Single-residue replacements in a nanobody against a betaproteobacterial copper-binding protein

Target, a copper-binding protein from Betaproteobacteria: MKLIHRITTLATLSTMLFALPAMAADGKHVVGDHHKSKYGGVLQEVKEVQYELVAKSDSIAIFVEDHGKKVDSKGATAKVTLLTGKEKSEVMLLPAGENKLQAIGKFDVKSGTKVVSVVTLAGKSGVTARFVVP

Starting nanobody (VHH): QVQLQESGGGLVQAGGSLRLSCTTSGFTSSTGVLSWFRQAPGEEREFVGAIILDDGRTYYADSVKGRFTISRDNAKNTFYLQMNSLKTEDTAVYYCAAVENVKVFYITDSFFDYWGQGTQVTVSS

The two are predicted to dock like this:
Amino acid sequence: MKLIHRITTLATLSTMLFALPAMAADGKHVVGDHHKSKYGGVLQEVKEVQYELVAKSDSIAIFVEDHGKKVDSKGATAKVTLLTGKEKSEVMLLPAGENKLQAIGKFDVKSGTKVVSVVTLAGKSGVTARFVVP
Amino acid sequence: QVQLQESGGGLVQAGGSLRLSCTTSGFTSSTGVLSWFRQAPGEEREFVGAIILDDGRTYYADSVKGRFTISRDNAKNTFYLQMNSLKTEDTAVYYCAAVENVKVFYITDSFFDYWGQGTQVTVSS
């Protein structure tokens, strides 16, 4: 007998803010210095790894590259927190082929939405990347 | 218990159209996702498209966007894949799949709990 999997965490009043210090402790804001966005999203670089967020009302995706080369998303996850105005929501992204992590559904995404992601590549510790939807 | 059954597969010329049906039984949830996948010989099963039950929104793989349309008829417990402008690379076994009680889904086949047996679509040049 199979148990029915439910991977739904709809908007919760989670007060757990990721109050971690910025992982870019080098004191520089590097966006697109090595690479331009390739997927029509917002690029952030953390320790020479490029994370590109593509956030839409029907899909949240993160693409991962290292030195401009696609990083396989197998075994990776990303925990994404969206803040649009006062509304906070969380969603887990799972592998969606190649270097893509994605969730599909219904998301409150607007210009100015703040996004905090914790990307955990296979066998590695989580990396925090922060974005603002343009 | 949920059962899914595809029908409507067959042989079609490139550029032609075909409509697949998936009849559902035992699926009582007003929330969830109904999806189409396909598998060509020697390939992994790949996502084609889905409909989210609570609001009827659809989502498609890039390779089929603009050519394929998902719709449903709640009165008949059936959902459809309308395939237009077919190409030889669309040749595959097509599966319908379902998951209940979710509003967020993933395009990996392991996310879906219920599967049909598949229907063959062959597109000749």
């Amino acid at each position: 007998m199979k148990l029915i999997h439910r991977i739904t965490t709809l908007a919760t009043l989670s007060t757990m803010l990721f109050a971690l210090p910025a992982m870019a402790a080098d004191g520089k804001h590097v966006v697109g210095d090595h690479h331009k966005s390739k997927y029509g999203g917002v690029l952030q670089e953390v320790k020479e790894v490029q994370y590109e967020l593509v956030a839409k009302s029907d899909s949240i995706a993160i693409f991962v590259e290292d030195h401009g080369k696609k990083v396989d998303s197998k075994g990776a996850t990303a925990k994404v927190t969206l803040l649009t105005g006062k509304e906070k929501s969380e969603v887990m992204l799972l592998p969606a082929g190649e270097n893509k992590l994605q969730a599909i559904g219904k998301f409150d995404v607007k210009s100015g939405t703040k996004v905090v992601s914790v990307v955990t590549l296979a066998g590695k510790s989580g990396v925090t990347a922060r974005f603002v939807v343009p | 218990q949920v059962q899914l059954q595809e029908s409507g597969g067959g042989l079609v010329q490139a550029g032609g159209s075909l409509r697949l049906s998936c009849t559902t039984s035992g699926f009582t949830s007003s929330t969830g996702v109904l999806s189409w996948f396909r598998q060509a010989p020697g390939e992994e099963r790949e996502f084609v498209g889905a409909i989210i039950l609570d609001d009827g929104r659809t989502y498609y793989a890039d390779s089929v966007k603009g050519r394929f349309t998902i719709s449903r008829d709640n009165a008949k417990n059936t959902f459809y894949l309308q395939m237009n402008s077919l190409k030889t690379e669309d040749t595959a076994v097509y599966y319908c799949a379902a998951v209940e009680n979710v509003k967020v889904f993933y395009i990996t086949d392991s996310f879906f709990d219920y599967w049909g047996q598949g229907t063959q679509v062959t597109v000749s040049s």

The site lay mainly on the target's strands around M92 to A96 and Q102 to I104, and on the loop from G105 to F107. Binder CDR3 residues V104 to I107 lay across this surface, while CDR2 contributed I52, Y59 and a salt bridge from D55 to target K106. Numbering is sequential along each chain and follows no antibody scheme.

All structures were modelled, so every effect on binding is a prediction rather than a measurement. Each design was compared with its parent sequence, the best one obtained up to that point.

(1) V102->L, in CDR3, was predicted to bind worse and was dropped. Neither side chain made steady contact with the target. Elsewhere, binder Y59 lost its hydrogen bond to target Q102 and binder R57 approached the like charge of target K106. These changes may have outweighed a new salt bridge from binder D54 to K106 and new packing of binder V104 against target A103.

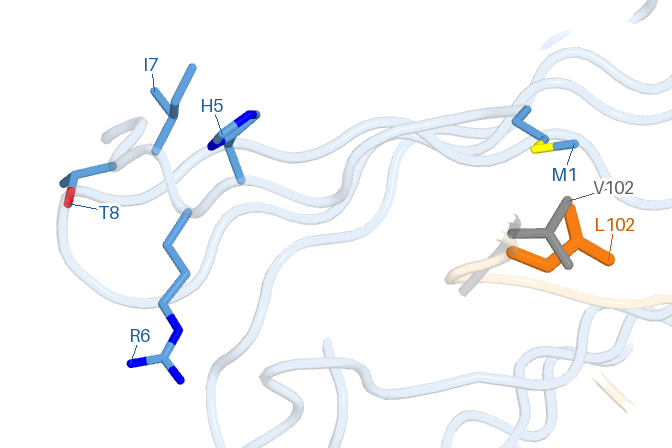
V102->L, with the old side chain in gray, the new one in orange and target residues M1, H5, R6, I7 and T8 in blue. Throughout, dashed lines are the polar contacts of just the one model drawn; the text counts only contacts that most of the models share.

(2) T108->Q, in CDR3, was predicted to be advantageous, and this design became the parent sequence. Threonine had only grazed target P95, whereas glutamine lay against target L94 and hydrogen-bonded to the P95 backbone. The longer side chain probably brought a polar group within reach of the main chain.

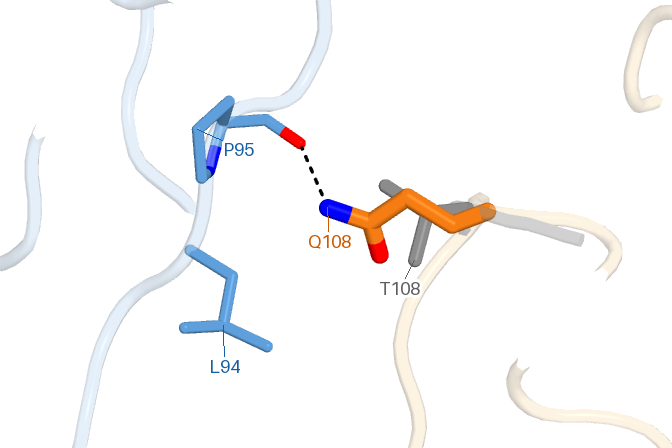
T108->Q beside target L94 and P95.

(3) F105->L, in CDR3, ranked far lower and was discarded. Phenylalanine had rested against target I104, and the two residues shared a backbone hydrogen bond. With leucine, the nanobody could not be placed reliably. Leucine has the same backbone groups, so the aromatic ring may have been what held this pairing in position.

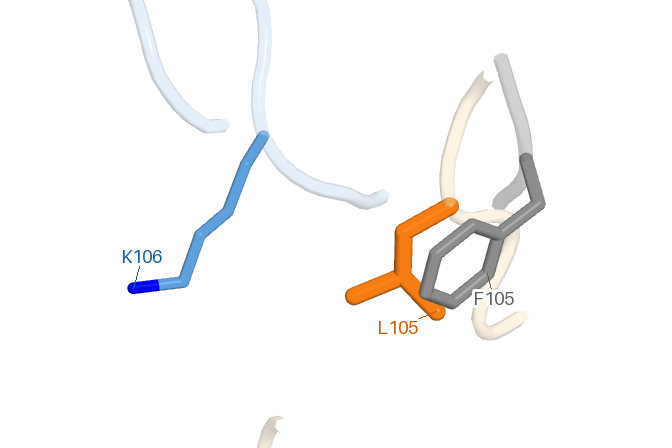
F105->L with target K106, the old binder superposed on the new pose.

(4) With Q108->V, computed binding went down, and glutamine was retained. Valine only brushed target P95, giving up both the backbone hydrogen bond and the contact with target L94. Like the original threonine it is short and beta-branched, which supported the inference that reach mattered here.

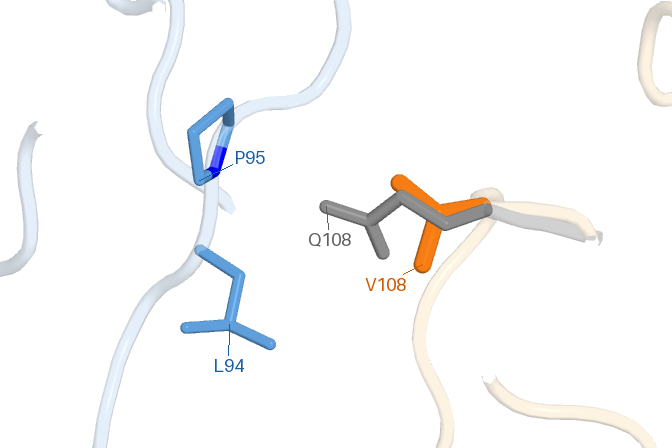
Q108->V beside target L94 and P95.

(5) V104->G, in CDR3, was predicted to be severely damaging and was not kept. In the parent sequence, valine sat against target V91, A103 and F107, but the glycine design had no dependable binding orientation. Loss of cover for this hydrophobic patch and greater loop flexibility could both have contributed.

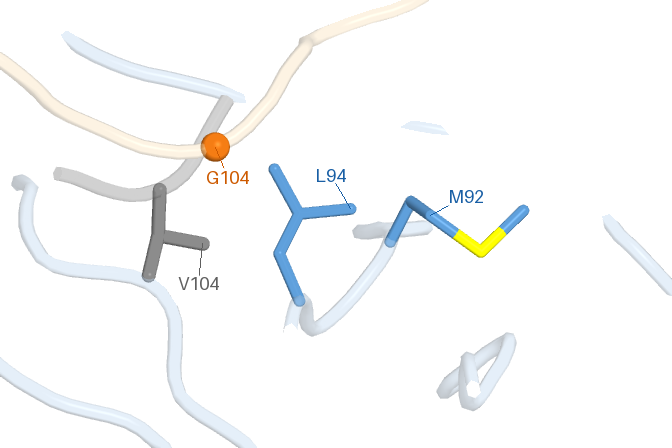
V104->G with target M92 and L94, the old binder superposed on the new pose.

(6) The predicted effect of Y106->R, in CDR3, was strongly negative, so tyrosine stayed. It had hydrogen-bonded to the backbone of target M92 while contacting target L94, Q102 and A103. Arginine left the geometry of the complex uncertain. A flexible, charged side chain was probably a poor substitute for a flat ring on this partly nonpolar surface.

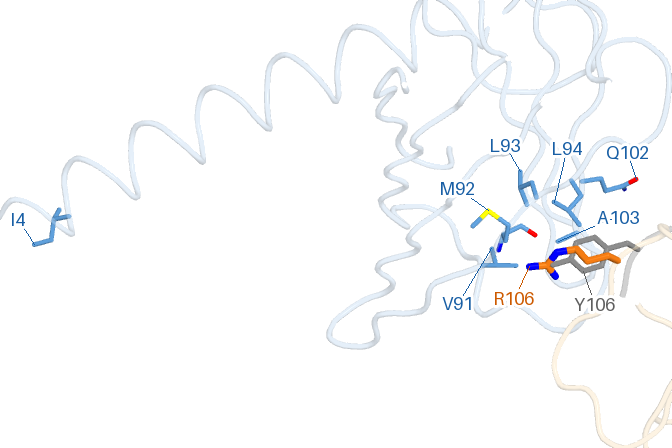
Y106->R with target residues including M92, L94, Q102 and A103.

(7) L53->V, in CDR2, was predicted to be tolerated, ranking about level with the parent sequence, which was kept. Neither residue engaged the target consistently. A salt bridge appeared between binder D54 and target K106 without evident benefit.

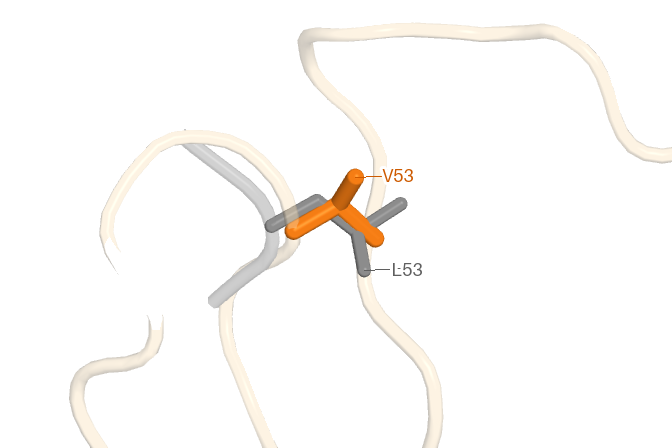
L53->V, with no target residue near enough to be drawn.

(8) Y59->L, in CDR2, ranked lower and was set aside. Leucine preserved the contact with target I104 but could not make tyrosine's hydrogen bond to target Q102. The nanobody also shifted, and binder R57 came against target D58. Hydrophobic contact alone appeared not to replace a ring bearing a hydroxyl.

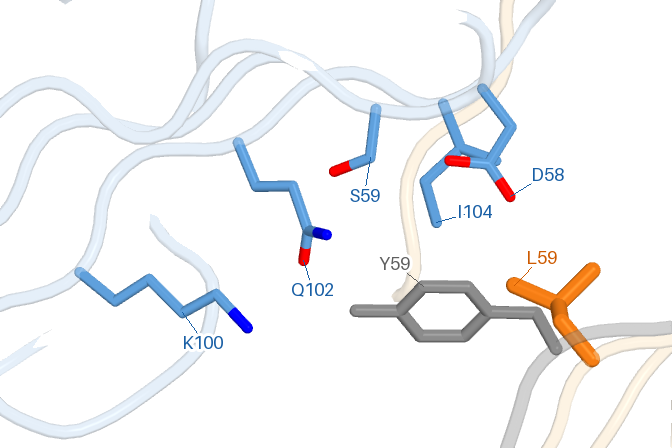
Y59->L with target D58, S59, K100, Q102 and I104.

(9) Y106->L was predicted to bind far worse, leaving the parent sequence unchanged. No trustworthy arrangement of the complex emerged. Leucine offered neither tyrosine's hydrogen bond to target M92 nor its broad face against target L94, Q102 and A103, suggesting that nonpolar character was not enough here.

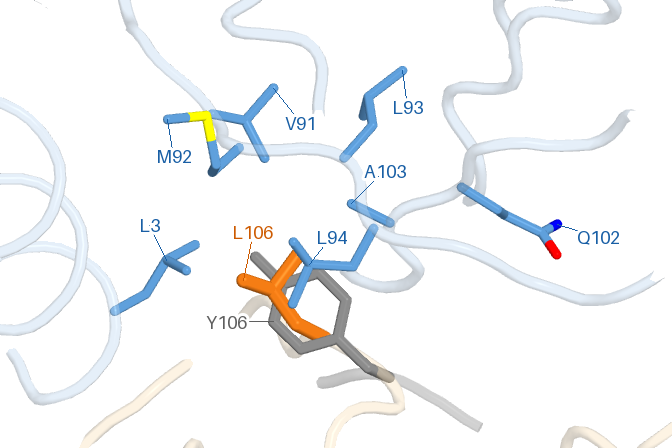
Y106->L with target residues including V91, M92, L93, L94 and Q102.

(10) Computed binding fell sharply with F112->Y, in CDR3, and the replacement was dropped. Phenylalanine had no stable contact with the target, yet adding a hydroxyl left the nanobody without a reliable placement. The contacts did not explain this result, although an effect on the conformation of CDR3 was possible.

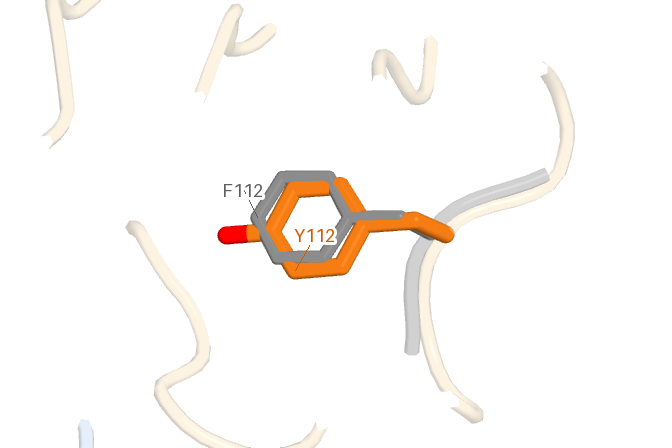
F112->Y, with the old binder superposed on the new pose and no target residue close enough to show.

(11) I107->V, in CDR3, ranked higher and was carried forward with Q108 in the new parent sequence. Both side chains rested on target A96, so the contacts gave no clear reason for the gain. Valine, shorter by one carbon, may have fitted the space more easily.

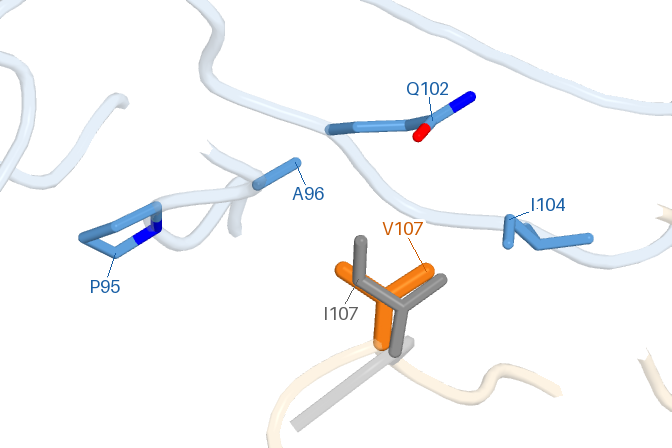
I107->V with target P95, A96, Q102 and I104.

(12) I52->W, in CDR2, was predicted to bind far better and entered the parent sequence. Isoleucine had touched target G105 in the starting model but by this stage made no steady contact. Tryptophan lay against both G105 and target K106. The nanobody shifted, with binder Y59 gaining contacts to target D58 and S59 and binder R57 losing a hydrogen bond to the G105 backbone. Glycine leaves the main chain accessible, and the broad indole plausibly suited this surface and the adjoining lysine, although the repositioning may also have contributed.

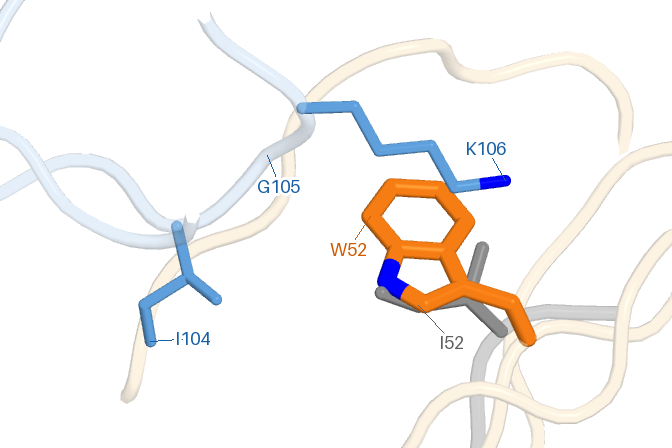
I52->W with target I104, G105 and K106, the old binder superposed on the new pose.

(13) The predicted effect of D113->G, in CDR3, was roughly neutral, and it was not adopted. Neither residue had a lasting contact with the target, so the acidic side chain apparently added little to the interface.

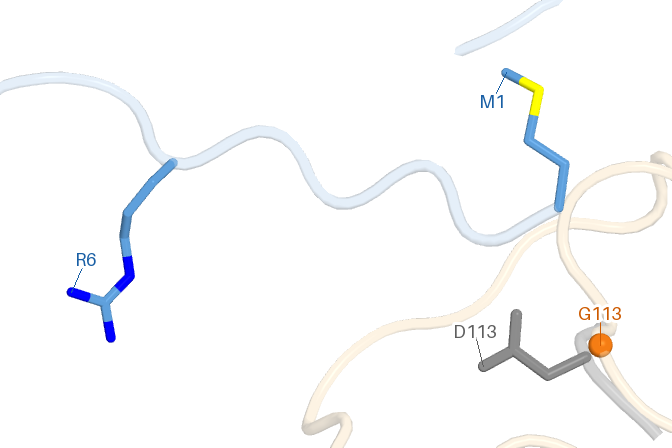
D113->G with target M1 and R6.

(14) V99->L, in CDR3, left computed binding about the same, and the parent sequence stood. Neither side chain contacted the target steadily. Target L94 exchanged its contact with binder Q108 for one with binder F111, and binder V104 picked up target V91, changes that may have offset one another.

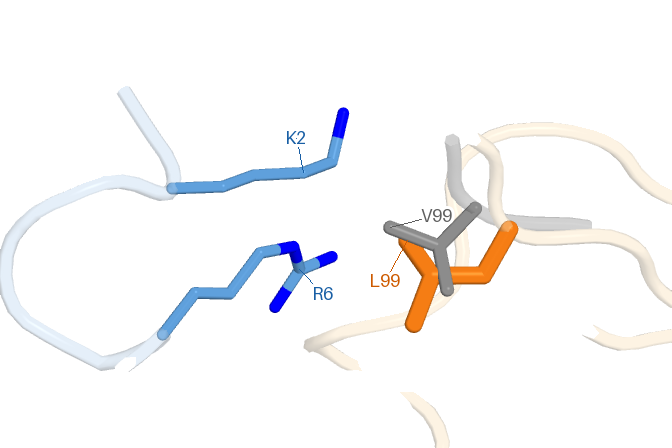
V99->L with target K2 and R6.

(15) Y106->N was predicted to be damaging and was not retained. Tyrosine had by now contacted target I7, L93, L94, Q102 and A103, besides bonding to the M92 backbone. Asparagine instead hydrogen-bonded to the backbone of L94 and Q102, and binder Q108 lost its packing against L94. These new bonds may explain why the penalty was milder than for arginine or leucine, although those replacements were made in an earlier parent sequence.

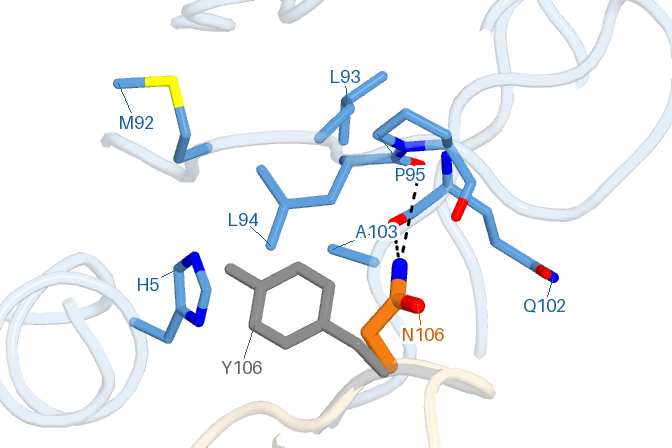
Y106->N with target residues including M92, L93, L94, Q102 and A103.

The best sequence overall was design 12, which combined T108->Q, I107->V and I52->W. It was predicted to bind far better than the starting nanobody, and its interface was modelled with confidence.

Final nanobody: QVQLQESGGGLVQAGGSLRLSCTTSGFTSSTGVLSWFRQAPGEEREFVGAIWLDDGRTYYADSVKGRFTISRDNAKNTFYLQMNSLKTEDTAVYYCAAVENVKVFYVQDSFFDYWGQGTQVTVSS

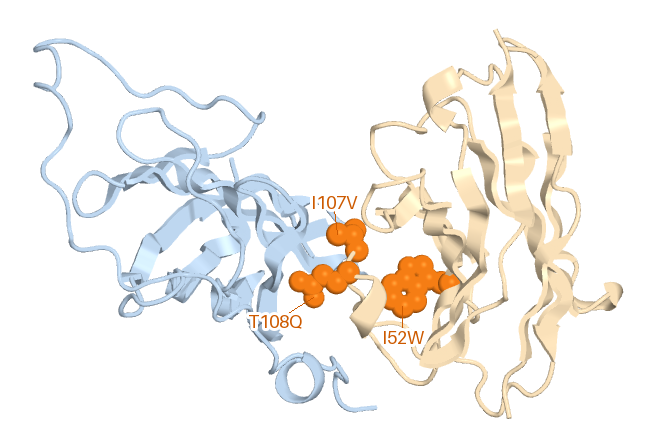
The whole final complex, with the target in pale blue, the binder in pale orange and the side chains that differ from the start as orange spheres.

For this target, the predictions favored a CDR3 that combined close packing with hydrogen bonds to the strand backbone. Its core was binder V104, a hydrophobic side chain against target F107; binder F105, an aromatic residue paired with target I104; and binder Y106, which supplied both a ring and a bond to target M92. Next to these, a compact valine at binder position 107 suited target A96, and a longer polar glutamine at 108 reached target L94 and P95. In CDR2, the predictions favored a large aromatic at 52 over target G105 and K106 and a tyrosine at 59 bonded to target Q102. Binder D54 and D55 formed salt bridges with K106 but were never varied. The changes to avoid were loss of the ring at binder position 59, 105 or 106, glycine at 104 and short branched residues at 108, along with V102->L and F112->Y, which were predicted to be damaging even though the original residues made no steady contact with the target.